# A nanobody against a bacterial DUF4258 protein

The starting design was a 117-residue nanobody (VHH) that met its target, a bacterial DUF4258 domain-containing protein, with all three CDR loops and part of its framework. The effects described here, like the structures, came from computation and were not measured in experiments.

Target sequence: MRIIYTRHFCEQLEERKRNSPVPLTIELIEDTIKNPDLVMQDPKYSKREWRIKKVAGRCFKVIVEDMGKEIVAITLMFDRTLRRKGLCR

Starting nanobody: QVQLAESGGGLVQPGGSLRLSCSASGGDFKAMIMGWYRQAPGKQRELVASIFVSSDRITNYADSVKGRFTISRDNVEKRVYLEMNNLKPEDTAVYYCNAEEDYREYWGQGTQVTVSS

This is the structural model for those sequences.
Amino acid sequence: MRIIYTRHFCEQLEERKRNSPVPLTIELIEDTIKNPDLVMQDPKYSKREWRIKKVAGRCFKVIVEDMGKEIVAITLMFDRTLRRKGLCR
Amino acid sequence: QVQLAESGGGLVQPGGSLRLSCSASGGDFKAMIMGWYRQAPGKQRELVASIFVSSDRITNYADSVKGRFTISRDNVEKRVYLEMNNLKPEDTAVYYCNAEEDYREYWGQGTQVTVSS
């Protein structure tokens, strides 16, 4: 499985690193994409999914487009709505 | 822009059942994370149940209602439901429908549920 990182993803990664509750390493990102705790359909974009891993009591989310042999990583965040509504597990 | 309206509240005896309904207008209902909250007199509002998009069936329940309450949604009719079974006096509260779309939160005006002999 090949992972392609967009410019937007890289910009968001640098922004999120400043205040992240855990180190945002490539290992964590790739583990989340390859071995998520949850996969959810993006509510607005049918070609996108949310790959979610529970990390330090938070919902780490990577938004991807799964193209089969390739996965395009679009953006990442700690999703506060999913945590607040208990939907991370 | 989003408007939520609850219905189905009322007075019921302990052990009874009620079905709450919430209709949504405006916004994109299929993209909304829906929930039910409740507030009893003198208490803080608390999350009762939440539901993601219907195709994933991802739900959450407060421990106090787990096994007795069921949240569901109908994306065609733009409604969310709360089936409440085996009701107890401690379930007495105003129940609020809640929606979140694009990090904006919307609330209904609430419907009273009273569980009393």

Residues are numbered sequentially along each chain, not by an antibody scheme. The nanobody's Tyr37, Ser50, Asn60, Asn98 and Glu105 made polar contacts around target Lys85, which lies in a short helix. CDR2 covered a hydrophobic patch including target Met40 and Trp50, while CDR1 reached the loop bearing target Pro43. Each candidate carried mutations in the nanobody and was compared with the template, the best design up to that point.

## The target helix and hydrophobic patch

The first candidate was A31L/E100A. Ala31 had rested against target Pro43, while Glu100 had hydrogen-bonded to target Thr81, touched Lys85 and formed a salt bridge with Arg84. Computed binding went down sharply, and no reliable complex emerged. Crowding by leucine or loss of the carboxylate could have been responsible.

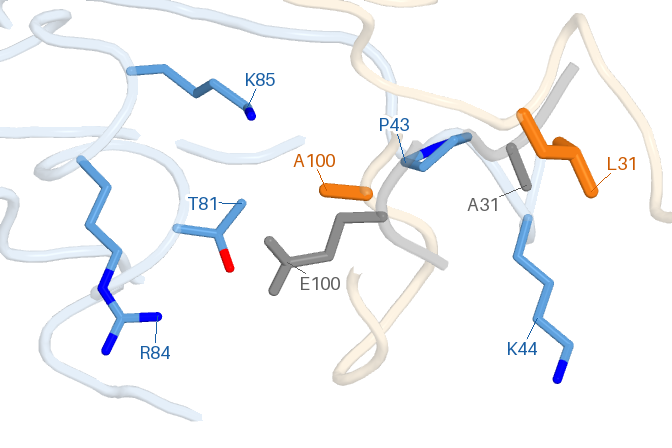
A31L/E100A near target Pro43, Thr81 and Arg84, with old side chains in gray, new ones in orange and target residues in blue. Each close-up shows one of several predicted models, with close polar atoms joined by dashes; the text goes by what most predictions agree on, which may be fewer bonds.

I51Y changed a CDR2 residue that only grazed target Leu87. The predicted effect was strongly negative, leaving the binding mode uncertain. This position usually points into a nanobody's core, so tyrosine may have disturbed the support for CDR2.

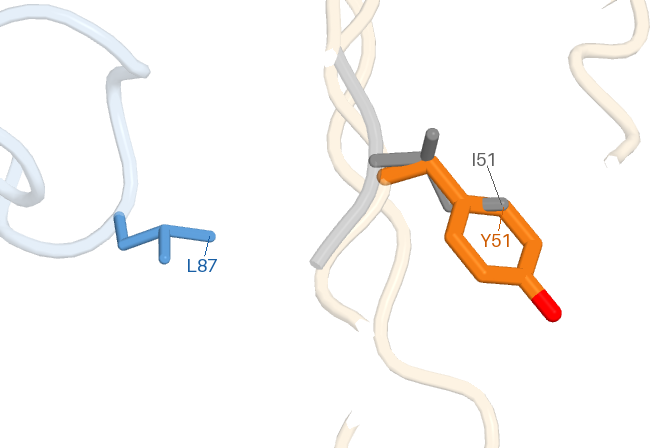
I51Y beside target Leu87.

S55Q/E100D combined a change at Ser55, which had no lasting target contact, with shortening of the glutamate facing target Thr81 and Arg84. Predicted binding was essentially unchanged, and the template stayed. Gln55 found no partner. Asp100 lost the hydrogen bond to Thr81 but formed salt bridges with both target Arg84 and Lys85, perhaps an even exchange.

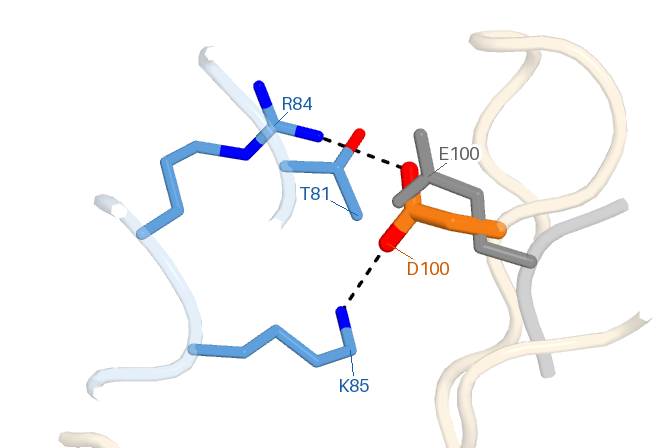
E100D with target Thr81, Arg84 and Lys85.

In S50Q/D56F, the original Ser50 had hydrogen-bonded to the backbone of target Lys85 and touched Leu87, whereas Asp56 had stood clear of the target. Predicted binding was much weaker, with no trustworthy arrangement of the partners. Glutamine may have been too long to fit against that backbone, although a contribution from Phe56 could not be excluded.

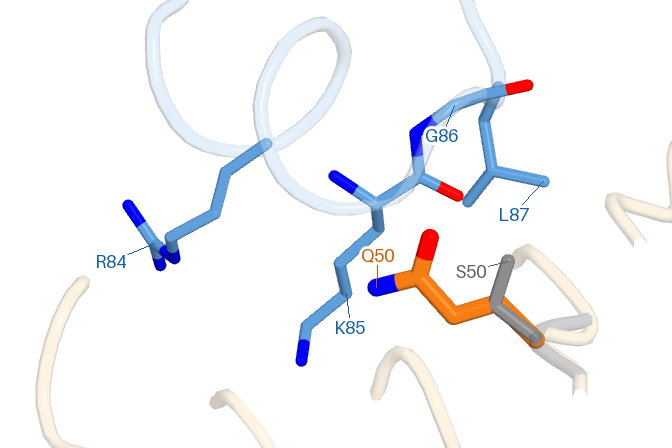
S50Q, overlaid on the template's pose, near target Lys85, Gly86 and Leu87.

F52P replaced the aromatic ring that lay among target Met40, Trp50, Leu82 and Leu87. Computed binding went down steeply, and the complex could not be modelled with confidence. Proline probably left the hydrophobic patch uncovered, and its constrained backbone may also have distorted CDR2.

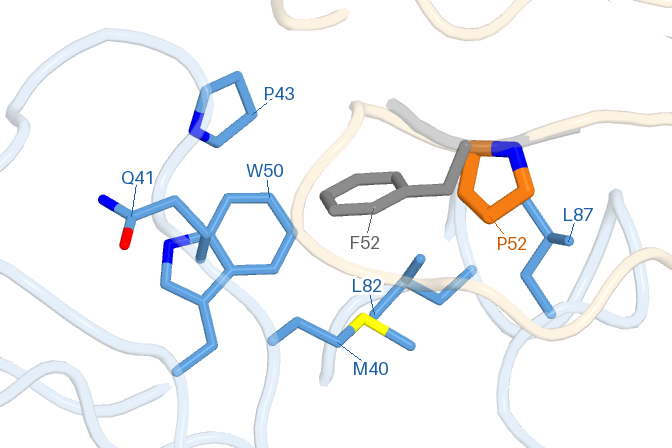
F52P, overlaid on the template's pose, with target Met40, Trp50, Leu82 and Leu87.

N98D/E100Y altered Asn98, a hydrogen-bond partner of target Lys85, and Glu100, the salt-bridge partner of target Arg84. The predicted effect was large and negative, and no dependable pose was found. An acid at 98 might seem suited to lysine, but it evidently did not rescue a design lacking the acid at 100. Either mutation could have done the damage.

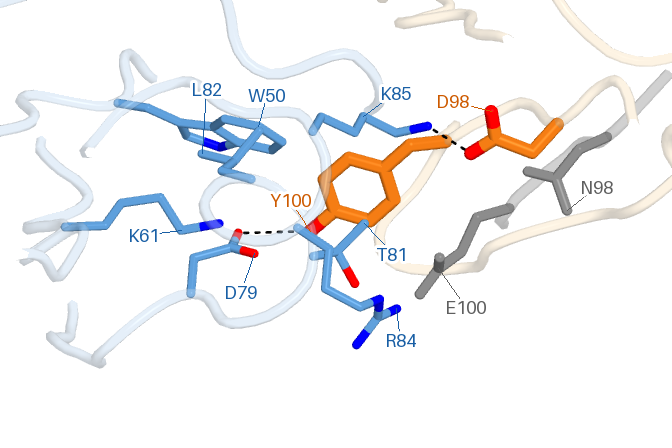
N98D/E100Y near target Thr81, Arg84 and Lys85.

## The target's Pro43 loop and the nanobody's periphery

K30Y/S54A changed Lys30 in CDR1 and Ser54 in CDR2, neither of which had a persistent target contact. Computed binding went up, and this candidate became the template. Tyr30 settled against target Pro43, which Ala54 also brushed. Elsewhere, the nanobody's Ile33 reached target Thr81, while its Phe52 left target Leu82 and its Val53 left Pro43. Aromatic rings pair well with proline, offering a plausible source of the gain.

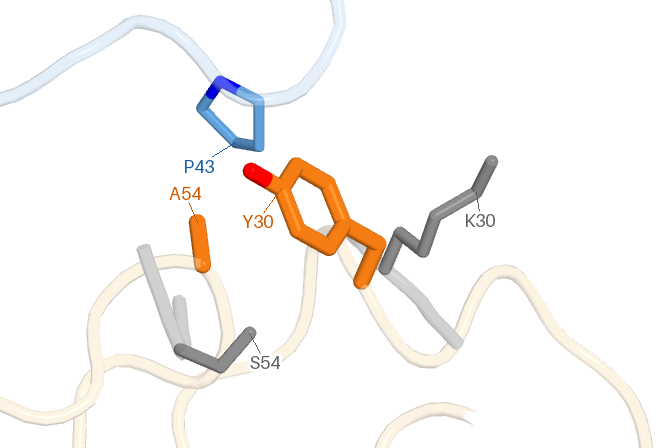
K30Y/S54A around target Pro43.

Y30K restored lysine in place of the ring lying on target Pro43, while keeping Ala54. Predicted binding was weaker, so Tyr30 was retained. Lys30 made only glancing contact with the proline. This reversion isolated a benefit from tyrosine, probably through its broad, flat surface, but did not establish whether Ala54 helped.

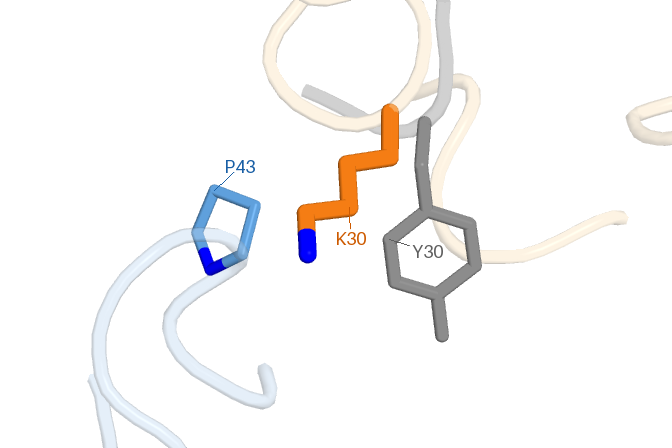
Y30K beside target Pro43.

I51T/A54P changed residues in light contact with target Leu87 and Pro43, respectively. The predicted effect was negative. Thr51 still skimmed Leu87 and Pro54 pressed more closely on Pro43, but the nanobody's Tyr30, Ala31 and Ser50 lost nonpolar contacts with target Pro43, Lys44 and Lys85, respectively. Either a stiffer loop or poorer core support might have shifted the fit.

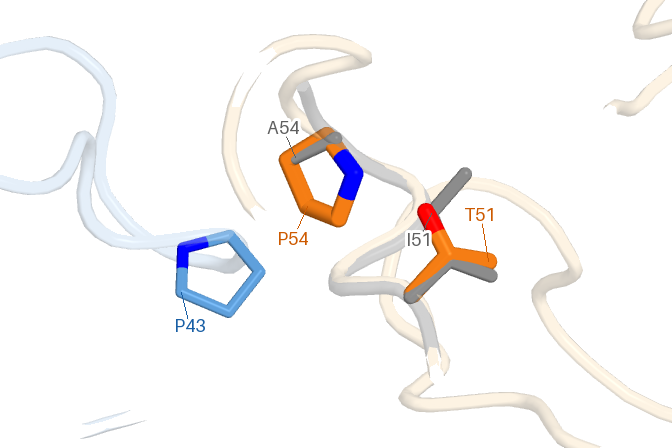
I51T/A54P, with target Pro43 drawn.

D28E/T59Q lengthened Asp28, at the fringe of target Lys44, and Thr59, at the fringe of target Leu87 and Arg89. Computed binding went down. Glu28 had no consistent contact, Gln59 grazed only Leu87, and the nanobody's Tyr30 slipped off target Pro43. That last loss may have mattered, although the contacts did not reveal which mutation caused it.

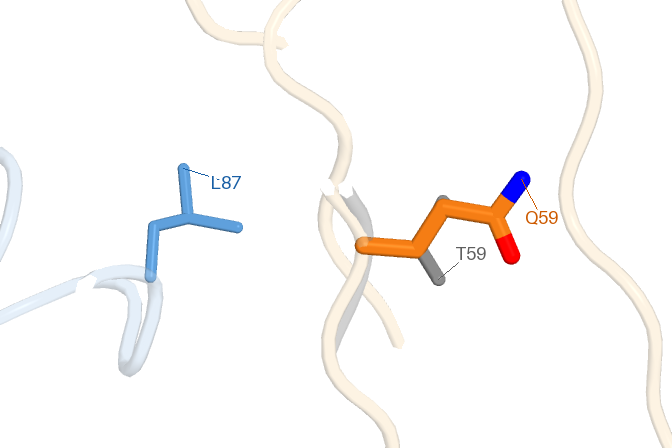
T59Q next to target Leu87.

## CDR3 and the target's basic residues

E100D, now on its own, shortened the side chain bonded to target Thr81 and Arg84. The predicted effect was neutral, and Glu100 was kept. Asp100 again bridged Arg84 and Lys85 without the Thr81 hydrogen bond. Meanwhile, the nanobody's Glu105 lost its salt bridge to target Lys85, and its Tyr37 went from hydrogen bonding to simply touching that lysine. Lys85 seemed to have exchanged partners for no net gain.

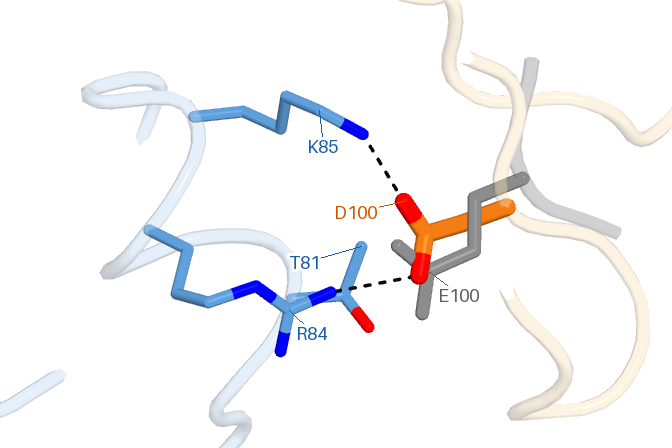
E100D facing target Thr81, Arg84 and Lys85.

D102P removed the aspartate that formed a salt bridge with target Lys44. Predicted binding became weaker. Pro102 made no sustained contact, and a new salt bridge from the nanobody's Glu100 to target Lys85 did not compensate. The lost charge pair was a likely cause, though proline could also have reshaped CDR3.

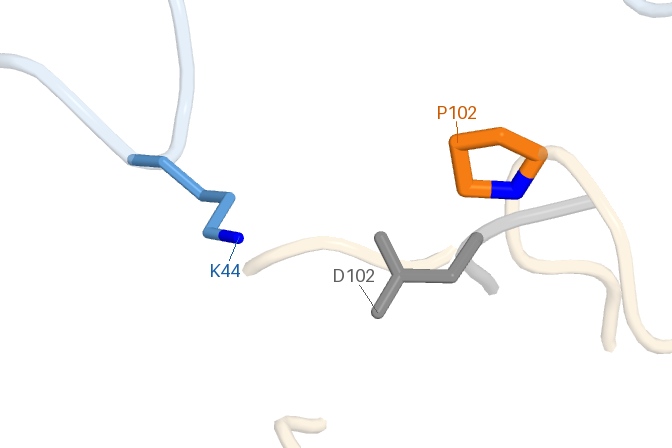
D102P near target Lys44.

Y103A removed a ring that had only brushed target Met77 and Thr81. Computed binding held about level, and the template was unchanged. Ala103 did not engage the target, suggesting that the tyrosine's marginal contacts had contributed little.

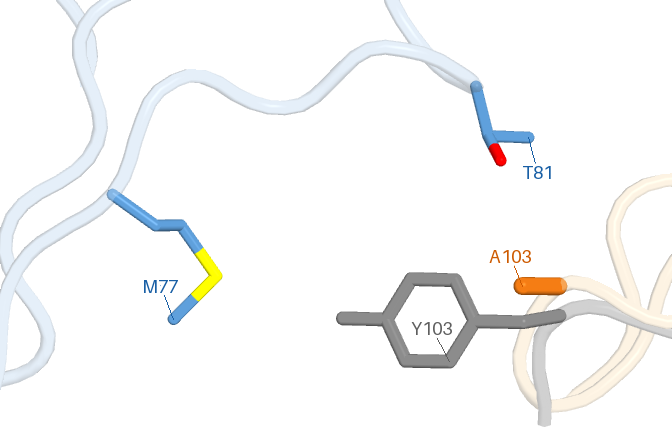
Y103A with target Met77 and Thr81.

## CDR2 and the polar contacts across the interface

S55Q changed the serine that still had no regular target contact, this time in the template carrying Tyr30 and Ala54. Predicted binding was stronger, and the candidate became the new template. Gln55 lay against target Met40 and Gln41 and hydrogen-bonded to the Gln41 backbone, while the nanobody's Ile58 traded target Leu87 for Leu38. Glutamine's reach and amide group probably explained the gain. It had made no such contacts in S55Q/E100D, so its value apparently depended on the surrounding sequence.

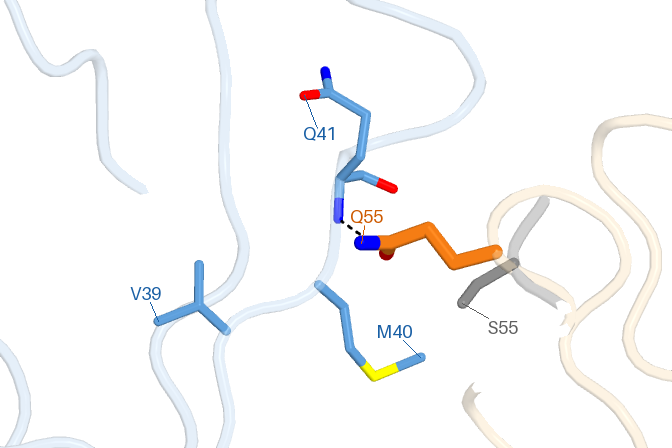
S55Q alongside target Val39, Met40 and Gln41.

E100D was then made in this template, where Glu100 still held target Thr81 and Arg84. Predicted binding scarcely moved, and glutamate remained. Asp100 once more gained a salt bridge to target Lys85 and lost the Thr81 hydrogen bond. The nanobody's Tyr37 and Glu105 lost their polar bonds to Lys85, and its Ile33 left target Leu87. Charge appeared to matter more here than length.

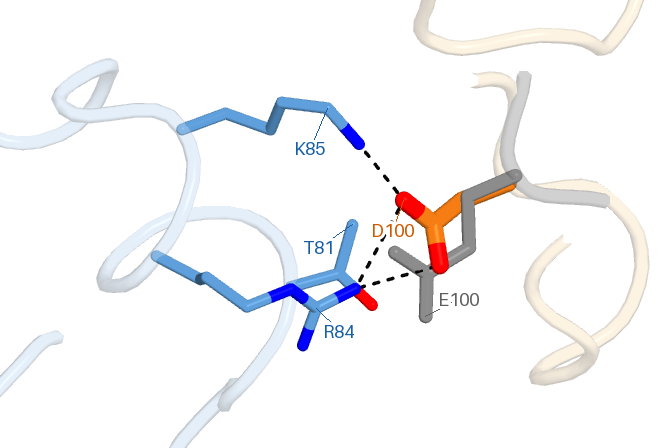
E100D against target Thr81, Arg84 and Lys85.

S50H replaced the small residue that touched target Lys85 and hydrogen-bonded to its backbone. Computed binding went down drastically, with no credible complex. Made alone, this mutation implicated position 50 directly. Together with the earlier glutamine variant, it suggested too little room for a larger side chain, even one able to hydrogen-bond.

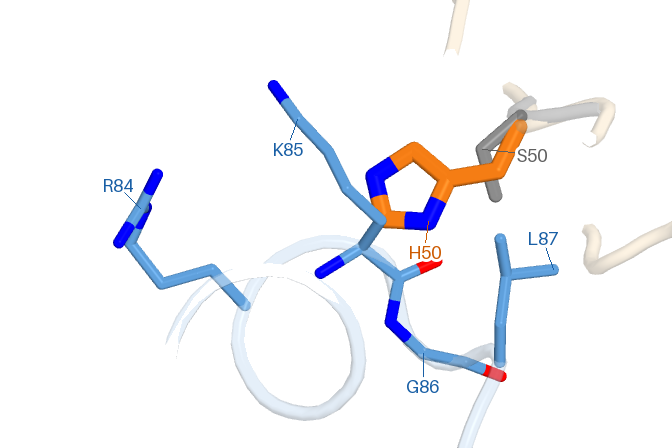
S50H, overlaid on the template's pose, near target Lys85, Gly86 and Leu87.

## The complete interface

The best design overall carried K30Y/S54A/S55Q. Its predicted binding was much stronger than that of the starting nanobody, although the modelled interface was only moderately certain.

Final nanobody: QVQLAESGGGLVQPGGSLRLSCSASGGDFYAMIMGWYRQAPGKQRELVASIFVAQDRITNYADSVKGRFTISRDNVEKRVYLEMNNLKPEDTAVYYCNAEEDYREYWGQGTQVTVSS

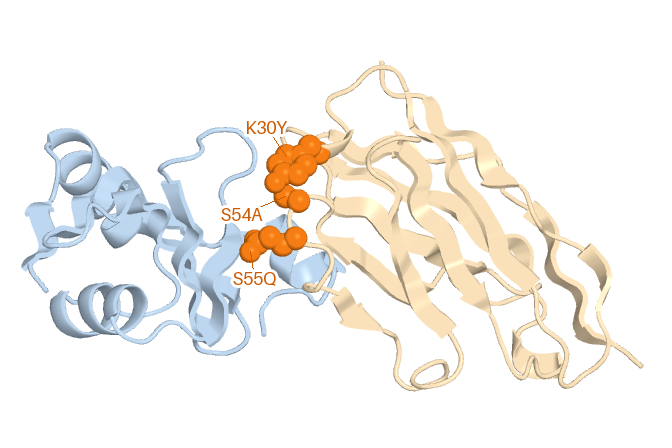
The final complex, with the target in pale blue, the nanobody in pale orange and side chains differing from the start as orange spheres.

The predictions favored a nanobody that surrounded target Lys85 with polar partners, including a small hydrogen-bonding residue at position 50, and covered target Met40 and Trp50 with an aromatic ring at 52. They also favored acids in CDR3: glutamate or aspartate at 100 for target Arg84, and aspartate at 102 for target Lys44. The gains came at the edges, from tyrosine at 30 against target Pro43 and, in that background, glutamine at 55 reaching the backbone of target Gln41.

The predictions argued against bulk at nanobody positions 50 and 51 and against proline at 52 or 102. Removing the acid at 100 also looked risky, though this was only tried alongside other mutations. The ring at 103 appeared dispensable, whereas the ring at 30 was worth keeping in contact with target Pro43.